# Shaping a minibinder for MsrA, swap by swap

Our starting design is a 75-residue minibinder that rests two helices and an N-terminal loop against its target, the peptide methionine sulfoxide reductase MsrA from Bacteroidales. All structures and outcomes here are computed predictions, not measurements.

Target sequence: MIKAAIEKCSQVDIYHAPEDCSIEVGIFACGCFWGAQHQFQKQPGVLNTLAGYTGDKEAFPSYADVRGHKTHHVEAVIVEFNPQQVSYESLCKLFFEIHDPAQTDGVGPDLRPQYRSCIFYRNESQKQTAEHVTELLRSKGDEVNTLLLPEETFYIGEAYHQHYYEKTDGEPYCHLRTKKF

Starting binder: QHPPYIPSDAREDLSRLSISLAALAAFAPEDYRERARAAIRKVEEWDENDAEQHYRIYREALDLLREIYNYLASQ

Structure prediction before any mutation:
Amino acid sequence: MIKAAIEKCSQVDIYHAPEDCSIEVGIFACGCFWGAQHQFQKQPGVLNTLAGYTGDKEAFPSYADVRGHKTHHVEAVIVEFNPQQVSYESLCKLFFEIHDPAQTDGVGPDLRPQYRSCIFYRNESQKQTAEHVTELLRSKGDEVNTLLLPEETFYIGEAYHQHYYEKTDGEPYCHLRTKKF
Amino acid sequence: QHPPYIPSDAREDLSRLSISLAALAAFAPEDYRERARAAIRKVEEWDENDAEQHYRIYREALDLLREIYNYLASQ
Repeated sequence: MIKAAIEKCSQVDIYHAPEDCSIEVGIFACGCFWGAQHQFQKQPGVLNTLAGYTGDKEAFPSYADVRGHKTHHVEAVIVEFNPQQVSYESLCKLFFEIHDPAQTDGVGPDLRPQYRSCIFYRNESQKQTAEHVTELLRSKGDEVNTLLLPEETFYIGEAYHQHYYEKTDGEPYCHLRTKKF
Repeated sequence: QHPPYIPSDAREDLSRLSISLAALAAFAPEDYRERARAAIRKVEEWDENDAEQHYRIYREALDLLREIYNYLASQ
């Protein structure tokens, strides 16, 4: 019963990866999804991005619910890409270059848990690649507190959050890229 | 920071929510279906220039959607 009901909802509120085998999907949480989405969308080989919420069991979270810490969902970005033009490894490196992976904002009552650094892997190959890139940083002495988690239901964020900087002709203040590899 | 109010975005969000609400309510008891229809009528009658009305309608419909979802999940 609930699966049939969710399937009808899934066309508009729950993300489902394309059936097109030539498109791969990565799921990245690295702080405010306005800046994160902007950085991933600019990367050559990225076909589409969606800002949204994932990582917890609560269904159909809103921005207010997540920001108000009523759930443990994080702000995250779906990244649809052509693996012939950009690799998942390159996207993991971009992920680490646009935020501080040592920051553990999802810990403690005074932190902003919706900004927790996470990679949600969709298969074993993605898990192993994310672990490898993490180890490259740690081998240099960097502190990396990023959670590597299996994918969960991704709830597509409200339309007014999608492509925020493109729609407002703004410039991001956060998520500036710093070479780390 | 609060994104600017853009009526076309607000319309898209309310339309998506209405579709999901109708879809879940179809599997739910009549009391829920009546409440879903009432919430959808508020979306249909919404003044797109009234941002505060948008936020109230959105919150009410979303709360109902989650209530119906939790009911169905408990079955």

The binder's loop lies against target W34, Y160 and Y164. Helix 1 runs from target A159 toward the target's N-terminal helix, and along the way binder R16 forms a salt bridge with target D13. Helix 3 covers target F60 and S62, with binder R66 pairing with target D65.

Each step makes one or more swaps in the template, meaning the best design so far. Swap positions always refer to the binder.

## 1. Positions 58 and 66

We assess Y to T at position 58 and R to L at position 66; the binder is predicted to fall far short of the template.

In the starting design, these helix 3 residues make polar contacts. Y58 hydrogen-bonds to target E158, while R66 bonds to the backbone of target F60 and pairs with target D65. Threonine is much shorter than tyrosine, and leucine's side chain offers neither charge nor hydrogen bonds. The variant cannot be placed reliably, and either swap could be responsible.

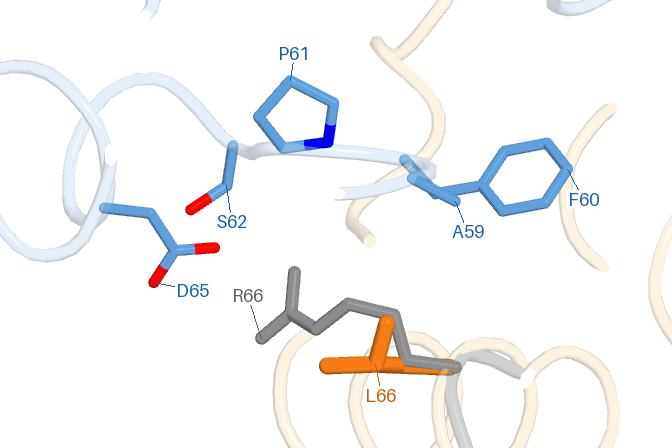
R to L at position 66, overlaid on the template's pose near target F60 and D65, with the old side chain gray, the new one orange and target residues blue. Each close-up shows one of several predicted models, with close polar atoms joined by dashes; a bond that most other predictions lack is treated as absent in the text.

## 2. Positions 4, 9 and 66

With P to E at position 4, D to M at position 9 and R to W at position 66 installed, we expect a far inferior binder.

The loop's P4 touches target Y164 and T168, while binder D9 and R66 form salt bridges with target K167 and D65, respectively. Neutral replacements cannot keep those bridges, which may be why no convincing binding arrangement emerges.

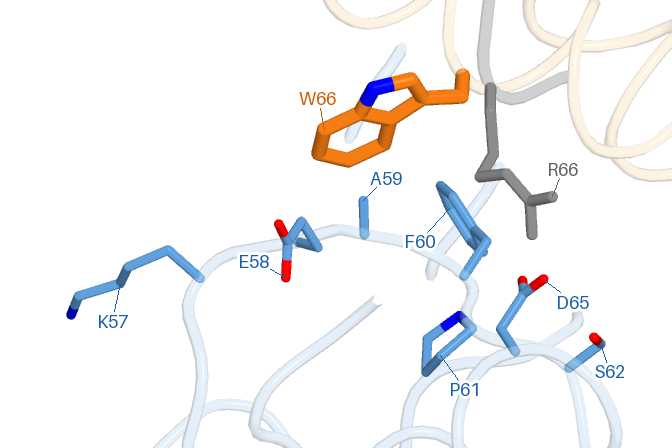
R to W at position 66, with target E58, F60 and D65.

## 3. Positions 13 and 17

Incorporating D to T at position 13 and L to H at position 17 is predicted to boost affinity greatly. This becomes the template.

On helix 1, T13 keeps the aspartate's hydrogen bond to the backbone of target A159 without putting a negative charge beside target E158. H17 hydrogen-bonds to target D13, where leucine had no steady partner. Either change could suit this acidic patch. Elsewhere, binder I19 gains contact with target V12, and binder L24 trades target A5 for F60.

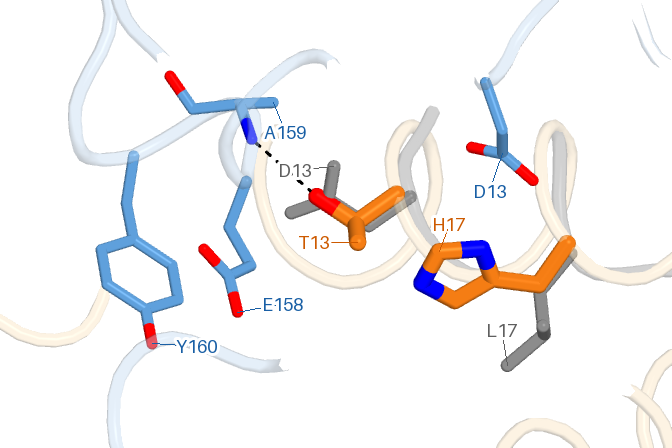
D to T at position 13 and L to H at position 17, with target D13, E158 and A159.

## 4. Positions 9 and 73

For D to L at position 9 plus A to L at position 73, computed affinity declines relative to the template.

L73, near the end of helix 3, reaches target K3 and I6, which alanine did not. On helix 1, L9 still touches target Y160 but gives up A159 and the K167 salt bridge. Binder Q1 also lets go of target W34 and Y63, and binder Y58 loses its bond to target E158. The losses seem to outweigh the gain.

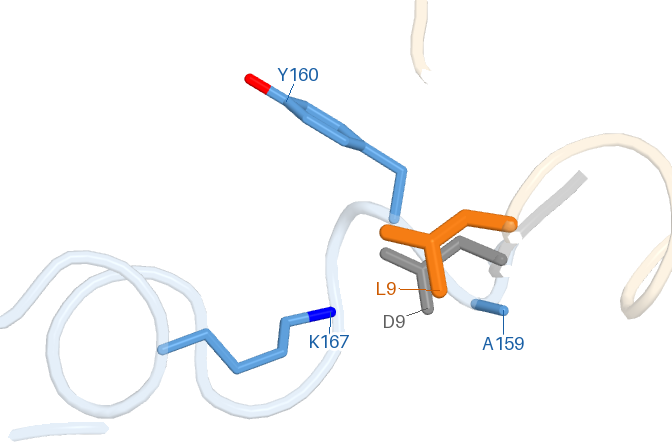
D to L at position 9, with target A159, Y160 and K167.

## 5. Position 72

Assessed alone, L to S at position 72 is predicted to underperform the template by a wide margin.

In the template, this helix 3 leucine leans on target I6. With small, polar serine there, the binder has no dependable placement. That suggests the hydrophobic contact matters, even so close to the chain's end.

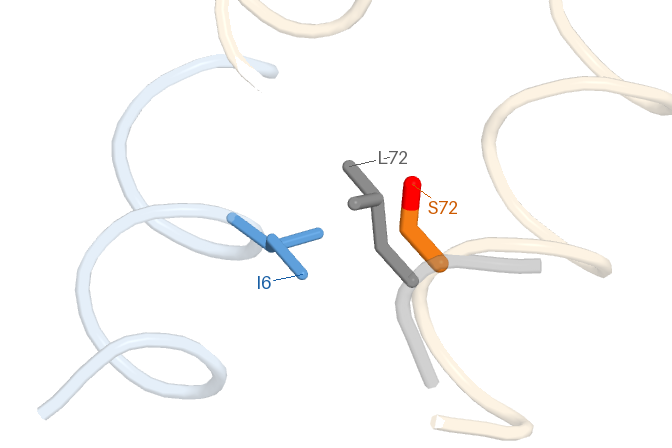
L to S at position 72, with target I6.

## 6. Positions 4 and 13

With P to M at position 4 and T to L at position 13 in place, the design is expected to be a much weaker binder.

Binder P4 rests on target Y164, and T13 sits against target E158 while bonding to the A159 backbone. Methionine may loosen the loop, and leucine lacks threonine's hydroxyl. How the variant sits is too uncertain to check either idea.

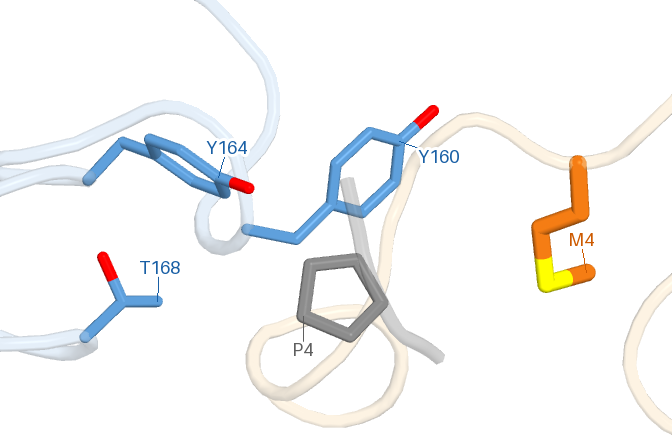
P to M at position 4, overlaid on the template's pose near target Y160, Y164 and T168.

## 7. Positions 27 and 59

Incorporating F to L at position 27 and R to Q at position 59 raises predicted affinity. Both swaps join the template.

On helix 1, L27 covers target C9 as phenylalanine did, with less bulk. On helix 3, Q59 drops arginine's hydrogen bond to target S62, and binder Q1 loses its backbone bond to target Y63. These contacts do not explain the gain.

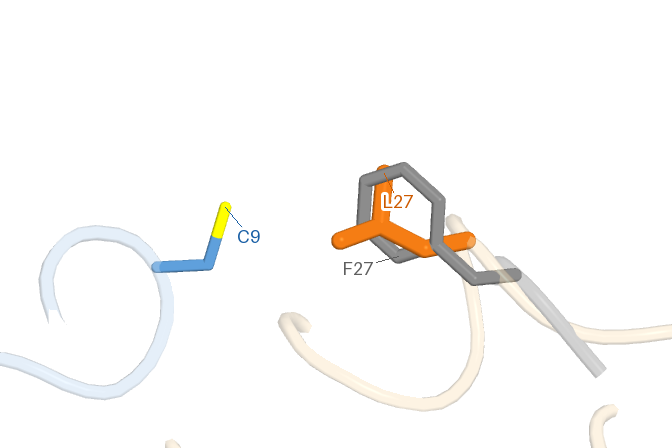
F to L at position 27, with target C9.

## 8. Positions 16, 27 and 66

For R to F at position 16, L to W at position 27 and R to V at position 66, modelled affinity falls far below the template's.

Both arginines combine charge pairing with backbone recognition. R16 pairs with target D13 and bonds to the backbone of V12, I156 and G157. R66 pairs with target E58 and D65 and bonds to the backbone of A59 and F60. Nonpolar side chains can do neither job, and tryptophan might crowd target C9. No trustworthy pose results.

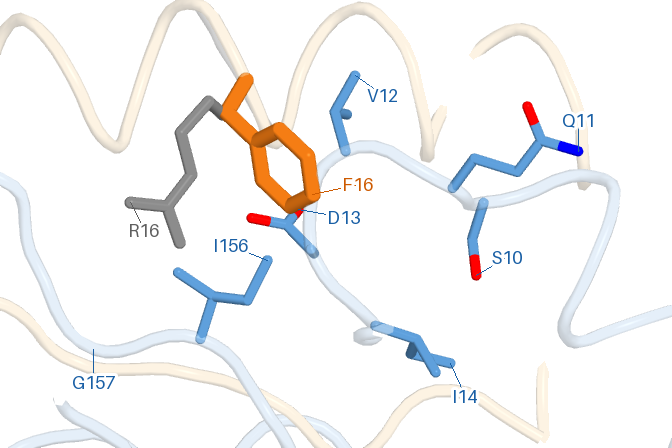
R to F at position 16, overlaid on the template's pose near target V12, D13, I156 and G157.

## 9. Positions 58, 65 and 66

We assess Y to H at position 58, L to I at position 65 and R to W at position 66; the binder is predicted to trail the template badly.

In the template, Y58 bonds to target E158, L65 lies against target F60, and R66 bridges to target E58 and D65. The variant's placement is unresolved. Losing arginine is a likely cause, though all three helix 3 swaps come together.

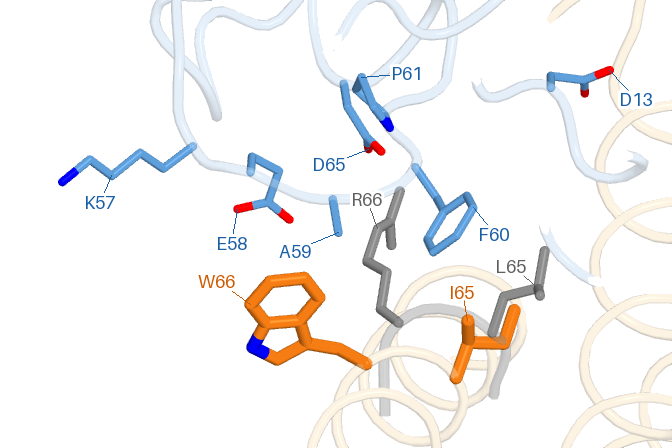
R to W at position 66 and L to I at position 65, with target E58, F60 and D65.

## 10. Position 24

With L to M at position 24 installed, the prediction is a far inferior binder.

From helix 1, leucine touches target I6, S10 and F60. Methionine keeps only I6, and binder P4 loses contact with target Y160. In this template, branched leucine seems to fill the space better than a slender, flexible chain.

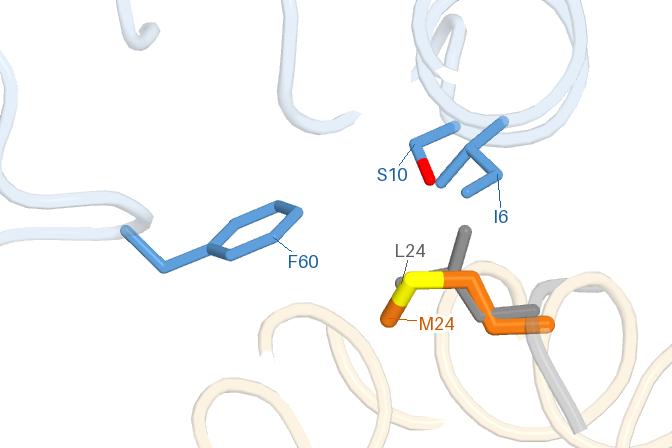
L to M at position 24, with target I6, S10 and F60.

## 11. Positions 9, 24 and 58

Incorporating D to L at position 9, L to M at position 24 and Y to H at position 58 is expected to boost affinity. All three carry forward.

L9 replaces the salt bridge to target K167 with packing against it, while keeping target A159 and Y160. M24 this time reaches target F60 as well as I6. H58 preserves tyrosine's hydrogen bond to target E158. In the loop, binder Q1 regains target Y63 and P3 gains target W34 and Y164, although binder P4 and I6 leave target Y160.

Each swap has appeared in a losing variant, M24 on its own, so a side chain's value appears to depend on the rest of the binder.

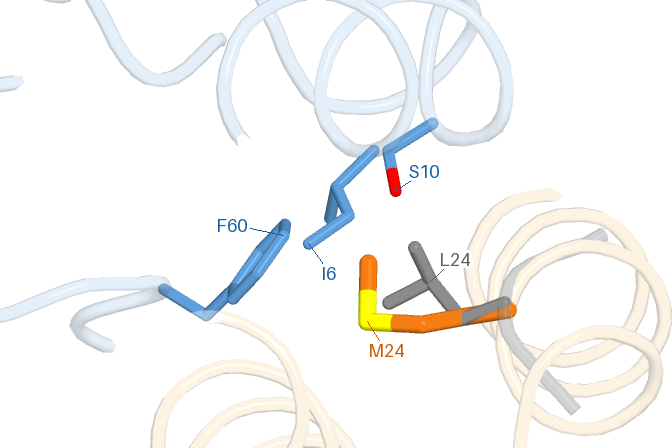
L to M at position 24, shown beside target I6, S10 and F60.

## 12. Positions 1 and 13

For Q to E at position 1 with T to Y at position 13, computed affinity drops steeply from the template's.

Binder Q1 lies on target W34, and T13 fits against target E158 and A159. The variant finds no clear seat. Tyrosine, like leucine earlier, may be too large at position 13, though neither is tested alone.

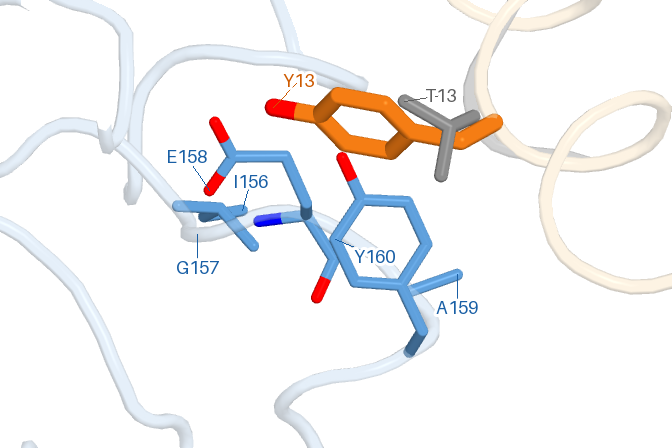
T to Y at position 13, with target E158, A159 and Y160.

## 13. Positions 2 and 12

Assessed together, H to L at position 2 and E to A at position 12 are predicted to leave the binder far behind the template.

The loop's H2 only grazes target W34, whereas L2 settles on target Y63. On helix 1, shortening E12 removes most of its contact with target A159. Hydrogen bonds from binder H54 to target Y160 and from binder H58 to target E158 also vanish, so the cost may extend beyond the swapped sites.

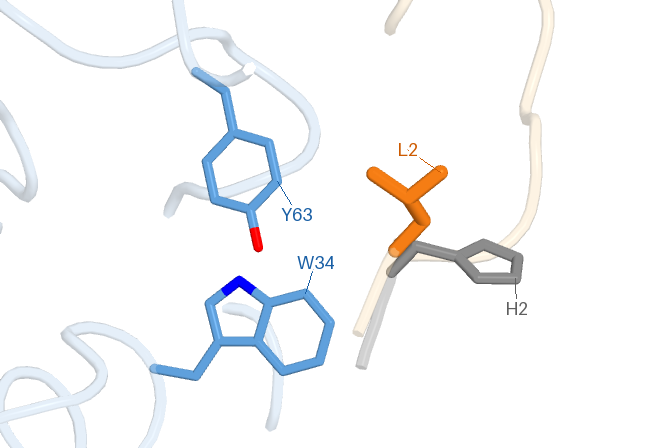
H to L at position 2, with target W34 and Y63.

## 14. Position 73

With A to L at position 73 installed, we expect a superior binder, and it becomes the template.

Alanine has no lasting contact here, while leucine reaches target K3 and I6, plausibly extending the hydrophobic patch beside binder L72. Binder S20 and Y69 also gain hydrogen bonds to target S10 and E7, respectively. Unlike in step 4, the swap stands alone and can take the credit.

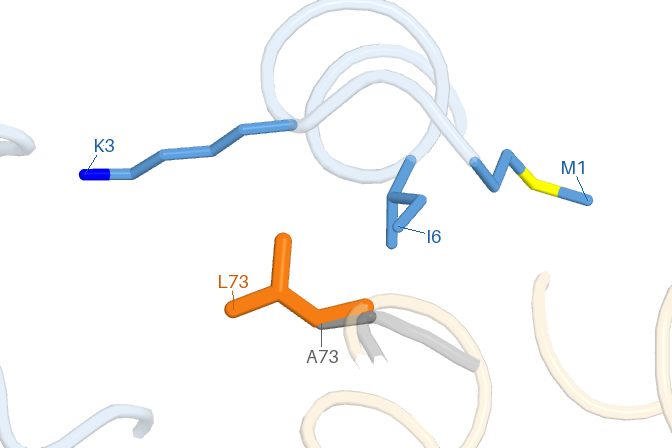
A to L at position 73, with target M1, K3 and I6.

## 15. Position 73

Incorporating L to K at position 73 is predicted to reduce affinity.

Lysine gives up target K3 and I6 and merely brushes I2. Its positive charge may be unwelcome beside target K3. Binder S20 also loses its bond to target S10, and binder M24 slips off target F60.

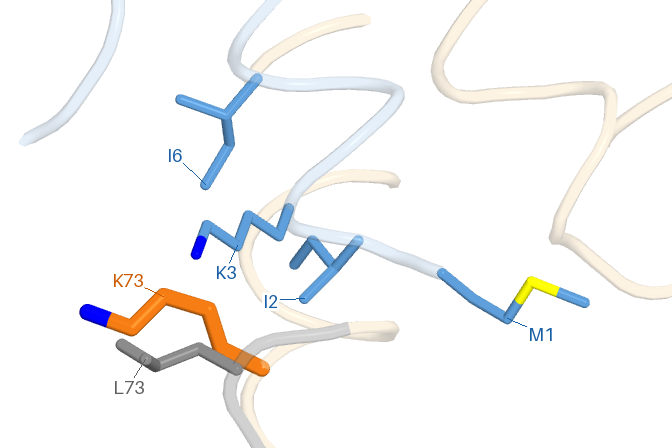
L to K at position 73, with target I2, K3 and I6.

## 16. Positions 23 and 72

For A to Q at position 23 plus L to E at position 72, modelled affinity declines relative to the template.

Q23 on helix 1 keeps alanine's contact with target C9. E72 still reaches target I6 but loses M1. As with serine, a polar residue at position 72 seems a poor match for this nonpolar surface, though Q23 may share the blame.

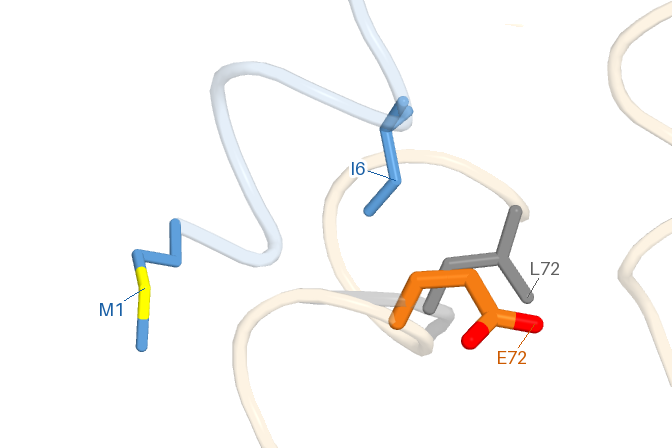
L to E at position 72, with target M1 and I6.

## 17. Positions 1, 12 and 66

We assess Q to D at position 1, E to L at position 12 and R to V at position 66; the binder is predicted to perform far below the template.

The swaps alter the residues resting on target W34 and A159 and remove arginine's salt bridges to target E58 and D65. As in the other variants lacking R66, no reliable complex emerges.

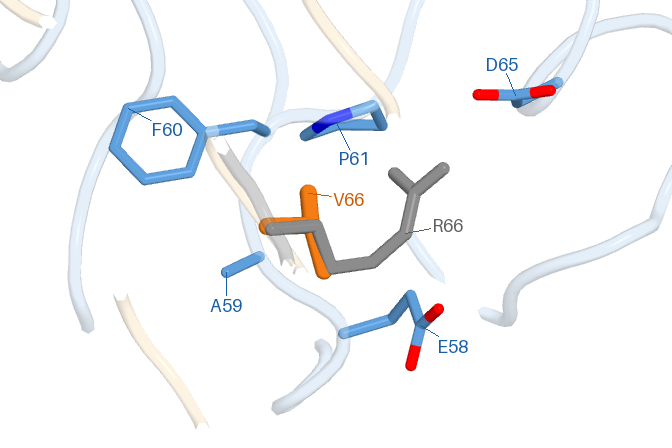
R to V at position 66, overlaid on the template's pose near target E58, F60 and D65.

## 18. Positions 9, 23 and 65

With L to Q at position 9, A to E at position 23 and L to Y at position 65 installed, the expected result is a much poorer binder.

All three are packing sites: L9 on target A159, Y160 and K167, A23 on target C9, and L65 on target F60. Added polarity or bulk could disturb any of them, but the variant's pose is too doubtful to say which.

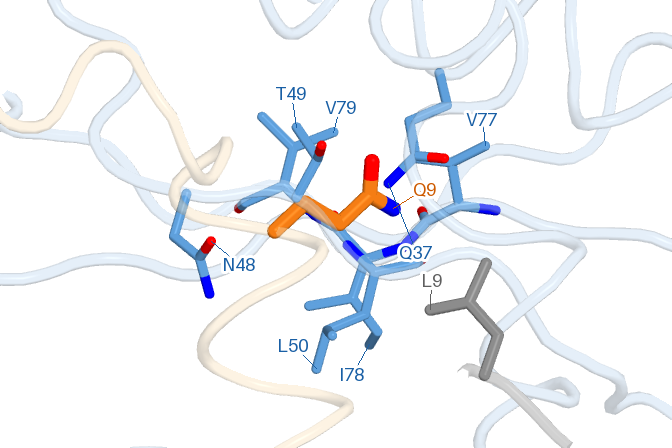
L to Q at position 9, with target Q37, N48, L50 and V77.

## The resulting design

The best design is the template from step 14, predicted to bind far better than the start, with a confidently modelled interface. It carries T13 and H17 from step 3, L27 and Q59 from step 7, L9, M24 and H58 from step 11, and L73 from step 14.

Final binder: QHPPYIPSLARETLSRHSISLAAMAALAPEDYRERARAAIRKVEEWDENDAEQHYRIHQEALDLLREIYNYLLSQ

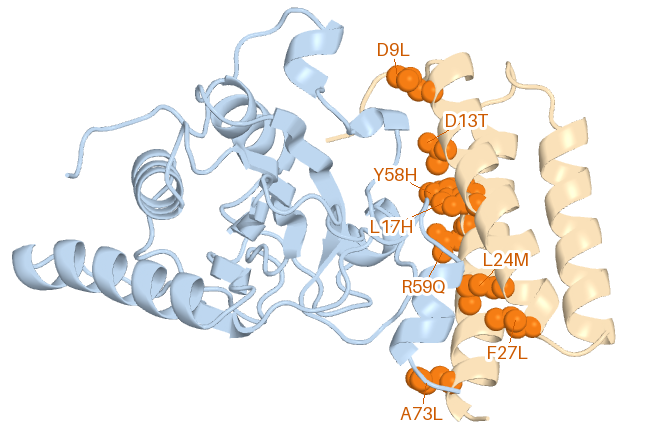
The final complex, with the target pale blue, the binder pale orange and side chains that differ from the start as orange spheres.

## What MsrA wants from a binder

The predictions favor arginine at binder positions 16 and 66, where it can pair with target acids (D13 for the first, E58 and D65 for the second) and hydrogen-bond to nearby backbone. Every variant lacking either fares far worse, although each carries other swaps too. Around target D13 and E158, the favored binder residues are modestly sized and polar: T13, H17, S20 and H58.

The target's N-terminal end appears to want hydrophobic partners, and single swaps support leucine at both 72 and 73. Binder M24, L62, L65 and Y69 gather around target F60, while binder P3 and L9 cover the region around target Y160.

The predictions argue against polar or charged residues at 72 and 73 and, less directly, against bulk at 13. They also caution against methionine at 24 on its own: it is favored only in the company of L9 and H58.